Shaping a minibinder against a blue copper domain

The starting design is a 67-residue helical minibinder that lays its fourth helix across a largely hydrophobic patch of its target, a blue (type 1) copper domain-containing protein. Every structure and outcome here is a computed view of the interface, not a laboratory measurement.

Target: MDRRAFLASGAAVALGATTAGCLGGTGADYDVAMTSDAYVPRSTATVPDDAPNWVPRDVPTVEVVAGDTLVWENTGARNHTVTAATYDHERVEALLGVSGDAAHSHDPRLPAGAGFFSSGSFDGEVAATRSFIDERNGGGVIPPGERYEHAFETAGWYHYYCIPHLPAGMMGNVHVLDA

Starting binder: QPPLSFEDILKLVFGPGAGNYRDEKLLEEARETYESNKTNKERLEAIREFQYKWLRRFLDALEKEEQ

Predicted structure:
């Protein structure tokens, strides 16, 4: 068991407001950096063998407890986004040129009862992607030095990506444990 | 300024992980555009246009799933 996931900040940190000195505005209080082309968690988890087949195994992964808020900070020089993946991976894999046999079960889904999430608070991937393409600073762009937060209320596996850098493989996973 | 290679231009536009770019047909078109331009600035601008071309294809795929 990952000790950090067991001690996840949701319940204990909220009750122990005395750690708020770190919450009071140091730049080091984010959970995931967004660098030039990657999500870089401050603490990484592995994807276990019993994770759903659709969860990519070699993607940066963060483990949190249901109720925790995850904080992304853009530490690089590029604009980035955070968008939950709910697309049919087979259609996207054909676009990406990946072999179908090795990636045949990439059909990311939100956990039952979970809401869609994205920087910019879009209703879905179509709206987020269209906004990025058609609008200046659209798609929920997170400029250098800025942050995005999301509270994960429902346990399960989540996949997400950066719209402009998806072709370069800028993706992440969140594993939300039961509280 | 020395000319940047095509691979260097891809990494500047897509990031250091640009070697994972897998759309061979679009990549070949991007290389042709790189070769037809002369300056690093022109090449960067041209390759950014291909980034948006890929995003429109991705959007088309997403939209078909929503019908």
């Amino acid at each position: 068991m990952d000790r950090r996931a067991f001690l996840a900040s949701g319940a204990a940190v909220a009750l122990g407001a005395t750690t708020a000195g770190c919450l009071g505005g140091t730049g080091a209080d984010y959970d995931v950096a967004m660098t030039s082309d990657a999500y870089v968690p401050r603490s990484t988890a592995t994807v276990p063998d019993d994770a759903p087949n659709w969860v990519p195994r070699d993607v940066p992964t963060v483990e949190v407890v249901a109720g925790d808020t995850l904080v992304w900070e853009n530490t690089g020089a590029r604009n980035h986004t955070v968008t939950a993946a709910t697309y049919d991976h087979e259609r996207v894999e054909a676009l990406l040129g990946v072999s179908g046999d090795a990636a045949h079960s990439h059909d990311p889904r939100l956990p039952a009862g979970a809401g869609f999430f994205s920087s910019g608070s879009f209703d879905g991937e179509v709206a987020a992607t269209r906004s990025f393409i058609d609008e200046r600073n659209g798609g929920g762009v997170i400029p250098p030095g800025e942050r995005y937060e999301h509270a994960f209320e429902t346990a399960g596996w989540y996949h997400y990506y950066c719209i402009p850098h998806l072709p370069a493989g800028m993706m992440g996973n969140v594993h939300v444990l039961d509280a | 300024q020395p000319p940047l290679s095509f691979e260097d231009i891809l990494k500047l536009v897509f990031g250091p992980g640009a070697g994972n770019y897998r759309d061979e047909k679009l990549l070949e078109e991007a290389r042709e555009t790189y070769e037809s331009n002369k300056t690093n600035k022109e090449r960067l601008e041209a390759i950014r246009e291909f980034q948006y071309k890929w995003l429109r294809r991705f959007l088309d795929a997403l939209e078909k799933e929503e019908q």

Along that helix, binder Tyr52, Trp54, Leu55, Phe58, Leu59 and Leu62 meet a target surface that includes Val92, Leu96, Phe132, Ile133 and Leu166. The first two helices offer backbone hydrogen bonds to target Arg78 and Asp37. Each variant makes substitutions in the baseline, the best binder so far.

Binder Tyr21 rests on target Pro167, Arg57 grazes target Leu95, and Ala61 has no lasting partner. What do Y21V, R57F and A61Y do to binding? They are predicted to impair it. Tyr61 reaches target Asp88, Arg91 and Val92, Phe57 stays marginal, and Val21 loses touch. Added contacts do not guarantee improvement, though no single substitution can be blamed.

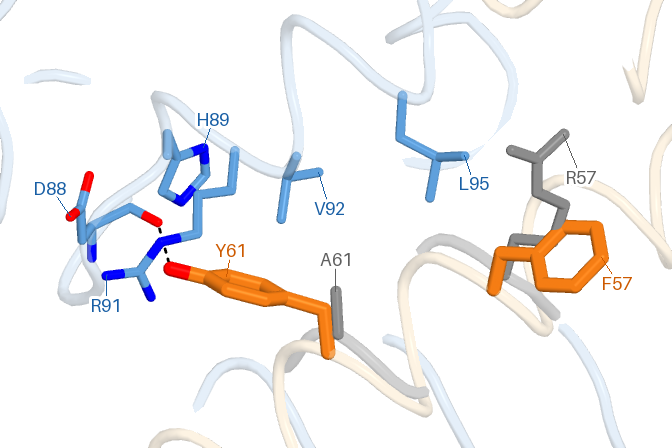
A61Y and R57F near target Asp88, Arg91, Val92 and Leu95, with old side chains gray, new ones orange and target residues blue. Dashes in these pictures mark polar contacts in a single prediction; a bond that most other predictions lack is treated as absent in the text.

Binder Arg22 lies against target Gly97, Lys64 brushes target Arg91, and Glu66 meets target Val126. How does binding shift, if at all, with R22M, K64E and E66N? The prediction shifts upward, and this variant becomes the baseline. Met22 settles on target Pro167 and Asn66 hydrogen-bonds to target Tyr87, while Glu64 has no stable partner. Either new contact may contribute.

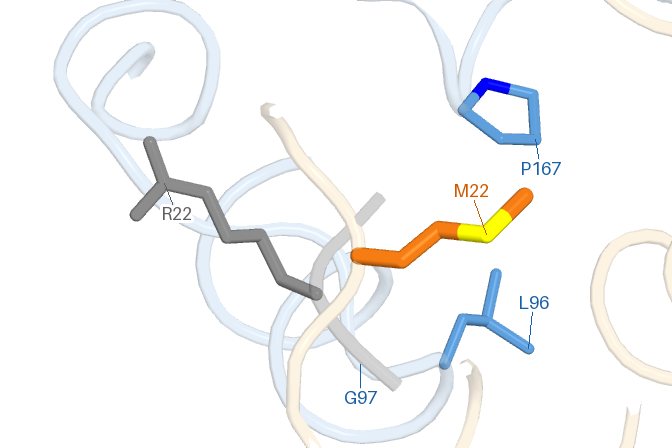
R22M near target Leu96, Gly97 and Pro167.

Binder Tyr52 and Leu55 share target Phe132 and Ile133, Leu55 also reaches target Ile163, and Glu63 pairs with target Arg130. Are Y52A, L55Y and E63L enhancing, neutral or detrimental? Detrimental to predicted affinity. Ala52 falls out of contact, Tyr55 trades target Ile163 for Pro164, and Leu63 cannot form the salt bridge. Lost packing and lost charge pairing could both matter.

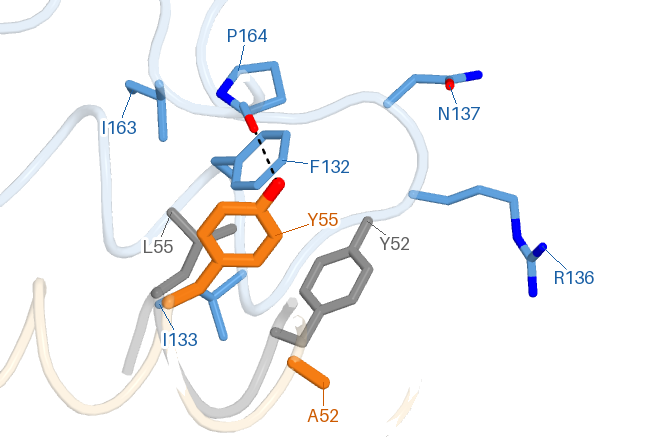
L55Y and Y52A near target Phe132, Ile133, Ile163 and Pro164.

Binder Trp54 sits among target Leu96, Val98, Leu166 and Pro167, hydrogen-bonding to the Leu96 backbone. Arg56 pairs with target Asp134, and Asn66 bonds to target Tyr87. Would binding stay the same with W54Y, R56W and N66I? No, it is predicted to fall sharply. Tyr54 keeps only target Pro167, while Trp56 and Ile66 offer packing without the polar bonds. Tyrosine probably cannot span the site that the larger indole fills.

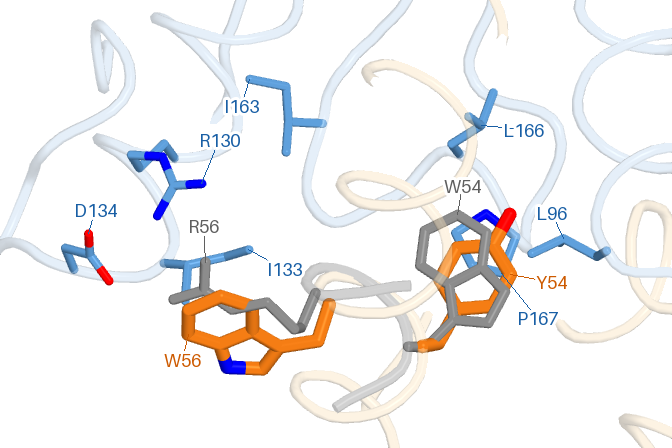
W54Y and R56W near target Leu96, Ile133, Asp134 and Pro167.

Binder Pro16 touches target Ser36 and Asp37, and Phe58 nestles among target His89, Val92, Leu96, Thr129, Tyr161 and Leu166. What would you expect from P16K and F58Y? Expect weaker binding. Lys16 makes a backbone hydrogen bond to target Asp37, and Tyr58 bonds to target His89 and Tyr161. Those bonds may not repay the cost of burying a hydroxyl, although losing proline's rigidity could also hurt.

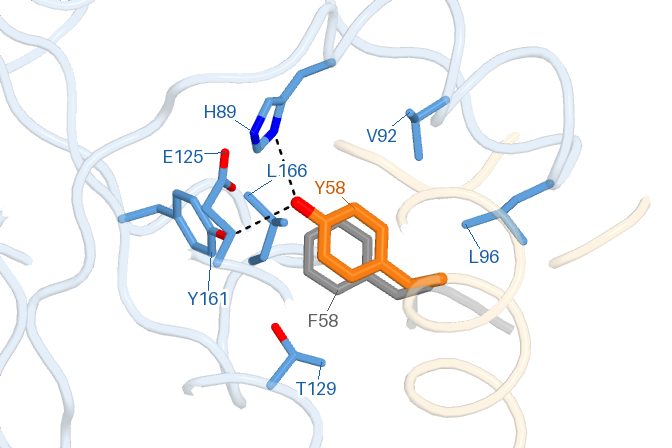
F58Y among target His89, Val92, Leu96 and Tyr161.

Binder Leu12 bonds through its backbone to target Arg78, Tyr21 meets target Ser99, Ala168 and Gly169, and Glu65 pairs with target Arg91. What do L12Q, Y21V and E65T do to binding? They have little predicted effect, so the baseline stays. Gln12 keeps the backbone bond, Val21 retains target Ala168, and Thr65 touches target Asp88. Binder Glu64 takes over the salt bridge, perhaps offsetting the losses.

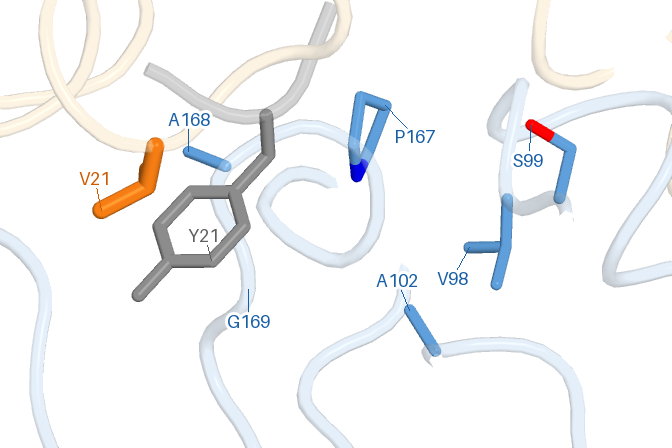
Y21V near target Ser99, Ala168 and Gly169.

Binder Leu26 and Arg57 only skim target Leu96, while Phe58 fills its pocket. How, if at all, do L26D, R57N and F58Y shift binding? Downward, in the prediction. Asp26 and Asn57 make little or no contact, and Tyr58 hydrogen-bonds to target Glu125 and Tyr161 but leaves Val92, Leu96 and Thr129. Satisfying the hydroxyl may draw the ring out of position.

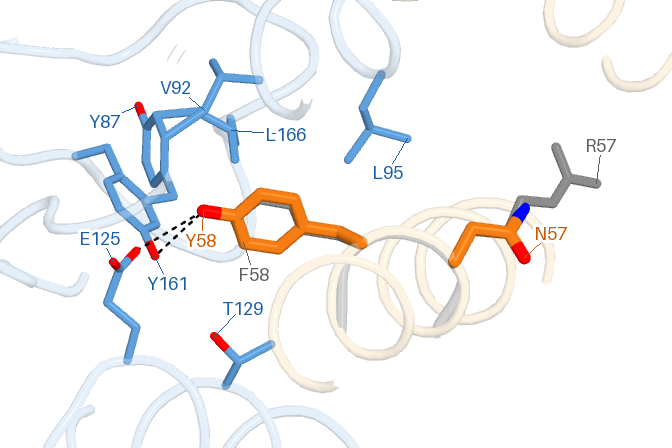
F58Y and R57N near target Leu95, Glu125 and Tyr161.

Binder Ala18 lightly brushes target Asp37 and Ala168, and Gly19 has no regular partner. Would you class A18V with G19F as enhancing, neutral or detrimental? Enhancing, by prediction, and both join the baseline. Val18 merely grazes target Pro167 and Ala168, and Phe19 makes no lasting contact, so the contacts do not explain the gain. Replacing a flexible glycine might steady the binder's second helix.

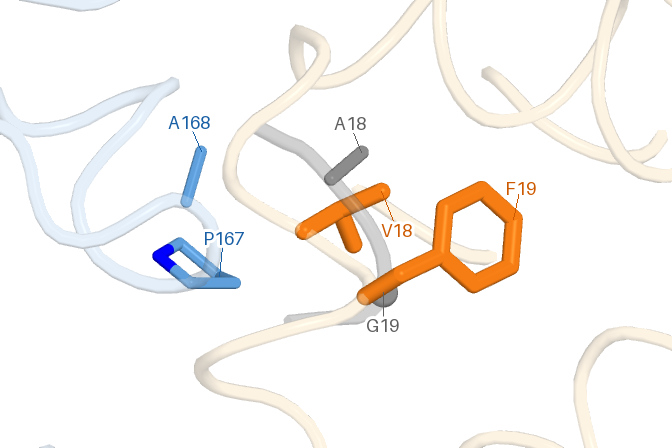
A18V and G19F with target Pro167 and Ala168.

Binder Val18 sits at the fringe of target Pro167 and Ala168, and Leu26 now rests on target Gly97. If V18Y and L26Y were the only differences, would binding hold level? No, modelled binding drops steeply. Both tyrosines make only glancing contact, Tyr21 loses its backbone bond to target Ser99, and Trp54 loses target Val98. The bulky rings may displace their neighbours.

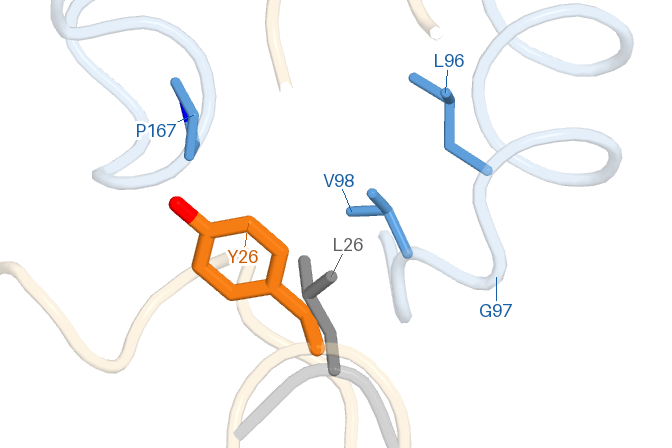
L26Y near target Gly97, Val98 and Pro167.

Binder Arg48 has no settled contact, Phe58 occupies its pocket, and Leu62 leans on target Tyr87 and Glu125. What should you expect from R48Y, F58Y and L62M? Weaker binding is predicted. Tyr48 stays unengaged, Met62 meets target Tyr87, Val92 and Thr129, and Tyr58 bonds to target His89 while leaving Thr129 and Tyr161. Backbone bonds to target Arg78, Gly97 and Ser99 are also lost, suggesting that the binder sits differently.

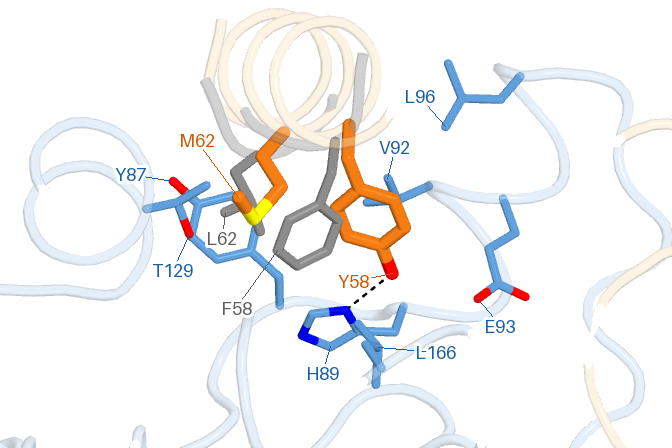
F58Y and L62M near target Tyr87, His89, Val92 and Thr129.

Binder Asp23 shares a backbone hydrogen bond with target Gly97, and Leu55 fits against target Phe132, Ile133 and Ile163. What do D23P and L55F mean for binding? A large predicted loss. Pro23, which has no amide hydrogen to donate, touches target Val98 instead. Phe55 exchanges target Ile163 for Pro164, just as tyrosine does, so an aromatic ring seems a poor fit here.

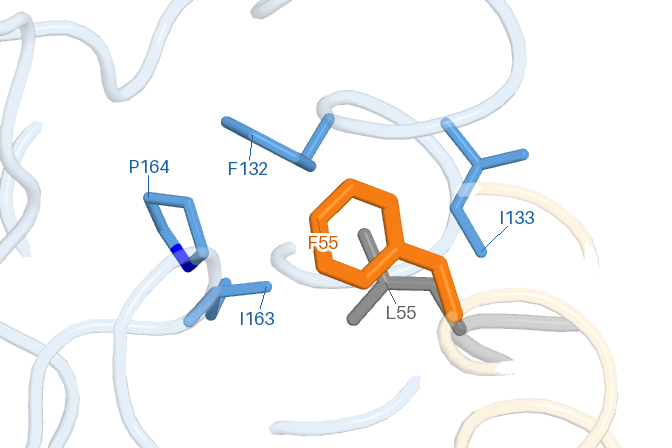
L55F near target Phe132, Ile133, Ile163 and Pro164.

Binder Lys11 holds target Arg78 through its backbone, and Trp54 spans target Leu96, Val98, Leu166 and Pro167. Which way, if any, does binding move with K11D and W54K? Far downward, as computed. Asp11 preserves the backbone bond, but Lys54 only grazes target Leu95. The likelier cause is putting a flexible, charged chain where a broad ring covers hydrophobic surface.

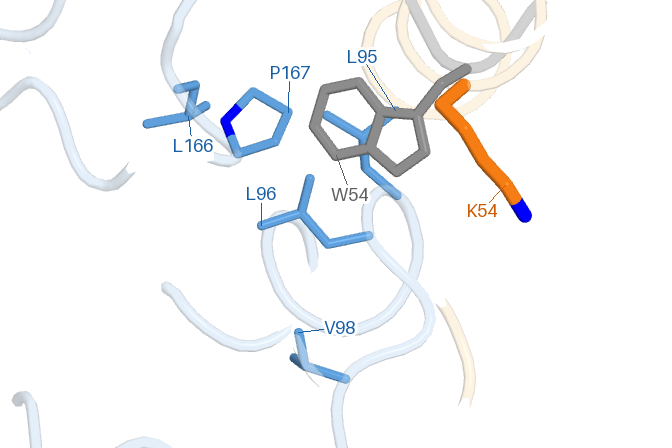
W54K near target Leu95, Leu96, Leu166 and Pro167.

Binder Leu55 reaches target Ile163, while Arg57 and Phe58 both press on target Leu96. Is the combination of L55A, R57H and F58Y enhancing, neutral or detrimental? Strongly detrimental to modelled affinity. Ala55 falls short of target Ile163, His57 scarcely reaches target Leu96, and Tyr58 bonds to target His89, Glu125 and Tyr161. Those bonds apparently cannot make up for the lost packing and for backbone bonds lost elsewhere.

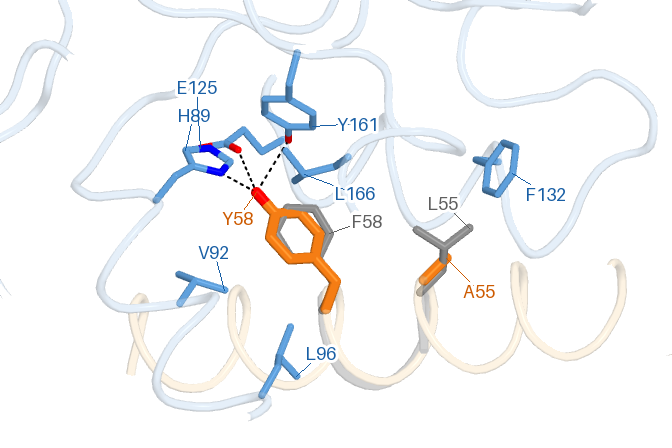
F58Y and L55A near target His89, Glu125, Phe132 and Tyr161.

Binder Gly17 bonds to target Asp37, Tyr52 covers target Phe132, Ile133 and Arg136, and Arg57 lies on target Leu96. Would binding be unchanged by G17A, Y52Q and R57A? No, it is expected to decrease greatly. Ala17 keeps the backbone bond and Ala57 meets target Leu95, but Gln52 hardly reaches target Ile133. As with alanine at 52, losing the aromatic cover is a plausible cause.

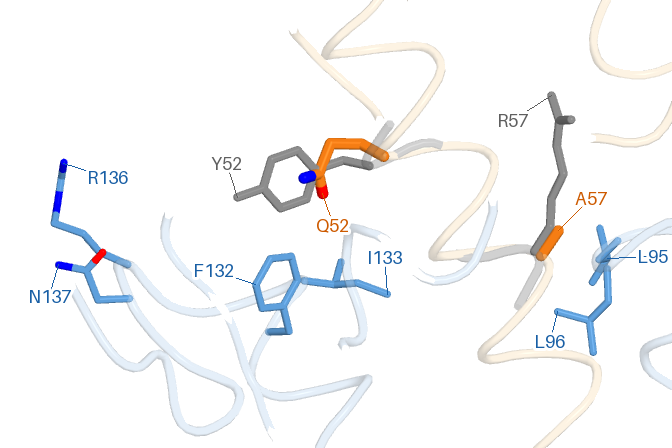
Y52Q and R57A near target Leu95, Leu96, Phe132 and Ile133.

Binder Leu55 contacts target Phe132, Ile133 and Ile163, and Leu62 contacts target Tyr87 and Glu125. What would you expect of L55V with L62I? Expect roughly unchanged binding, which leaves the baseline in place. Both residues keep those partners, and Ile62 adds target Val126. Branched aliphatic side chains appear able to stand in for one another here.

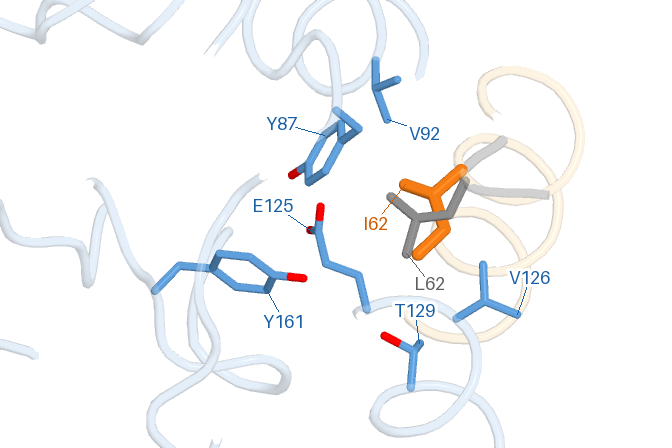
L62I near target Tyr87, Glu125 and Val126.

The best design overall carries R22M, K64E and E66N together with A18V and G19F, and is predicted to bind far better than the starting design, with a confidently modelled interface.

Final binder: QPPLSFEDILKLVFGPGVFNYMDEKLLEEARETYESNKTNKERLEAIREFQYKWLRRFLDALEEENQ

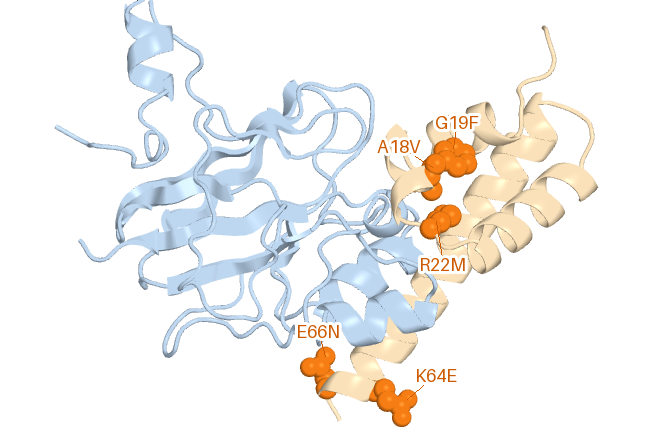
The final complex, with the target pale blue, the binder pale orange and side chains that differ from the start as orange spheres.

Against this target, the predictions favor a fourth helix with its hydrophobic face intact: Tyr52 over target Phe132 and Ile133, Trp54 between target Leu96 and Pro167, and Phe58 in the pocket by target Val92 and Tyr161. Binder position 55 suits leucine or valine, which reach target Ile163, and position 62 suits leucine or isoleucine. The best design also keeps binder Leu59, salt bridges to target Arg91, Arg130, Asp134 and Arg136, and backbone bonds to target Asp37, Arg78, Gly97 and Ser99.

The predictions disfavor binders with tyrosine at 58, smaller residues at 52 or 54, an aromatic ring or alanine at 55, or tyrosines at both 18 and 26. Because substitutions always come in groups, each of these preferences is an inference. The predicted gains come from changes around the edge of the interface that leave its hydrophobic core alone.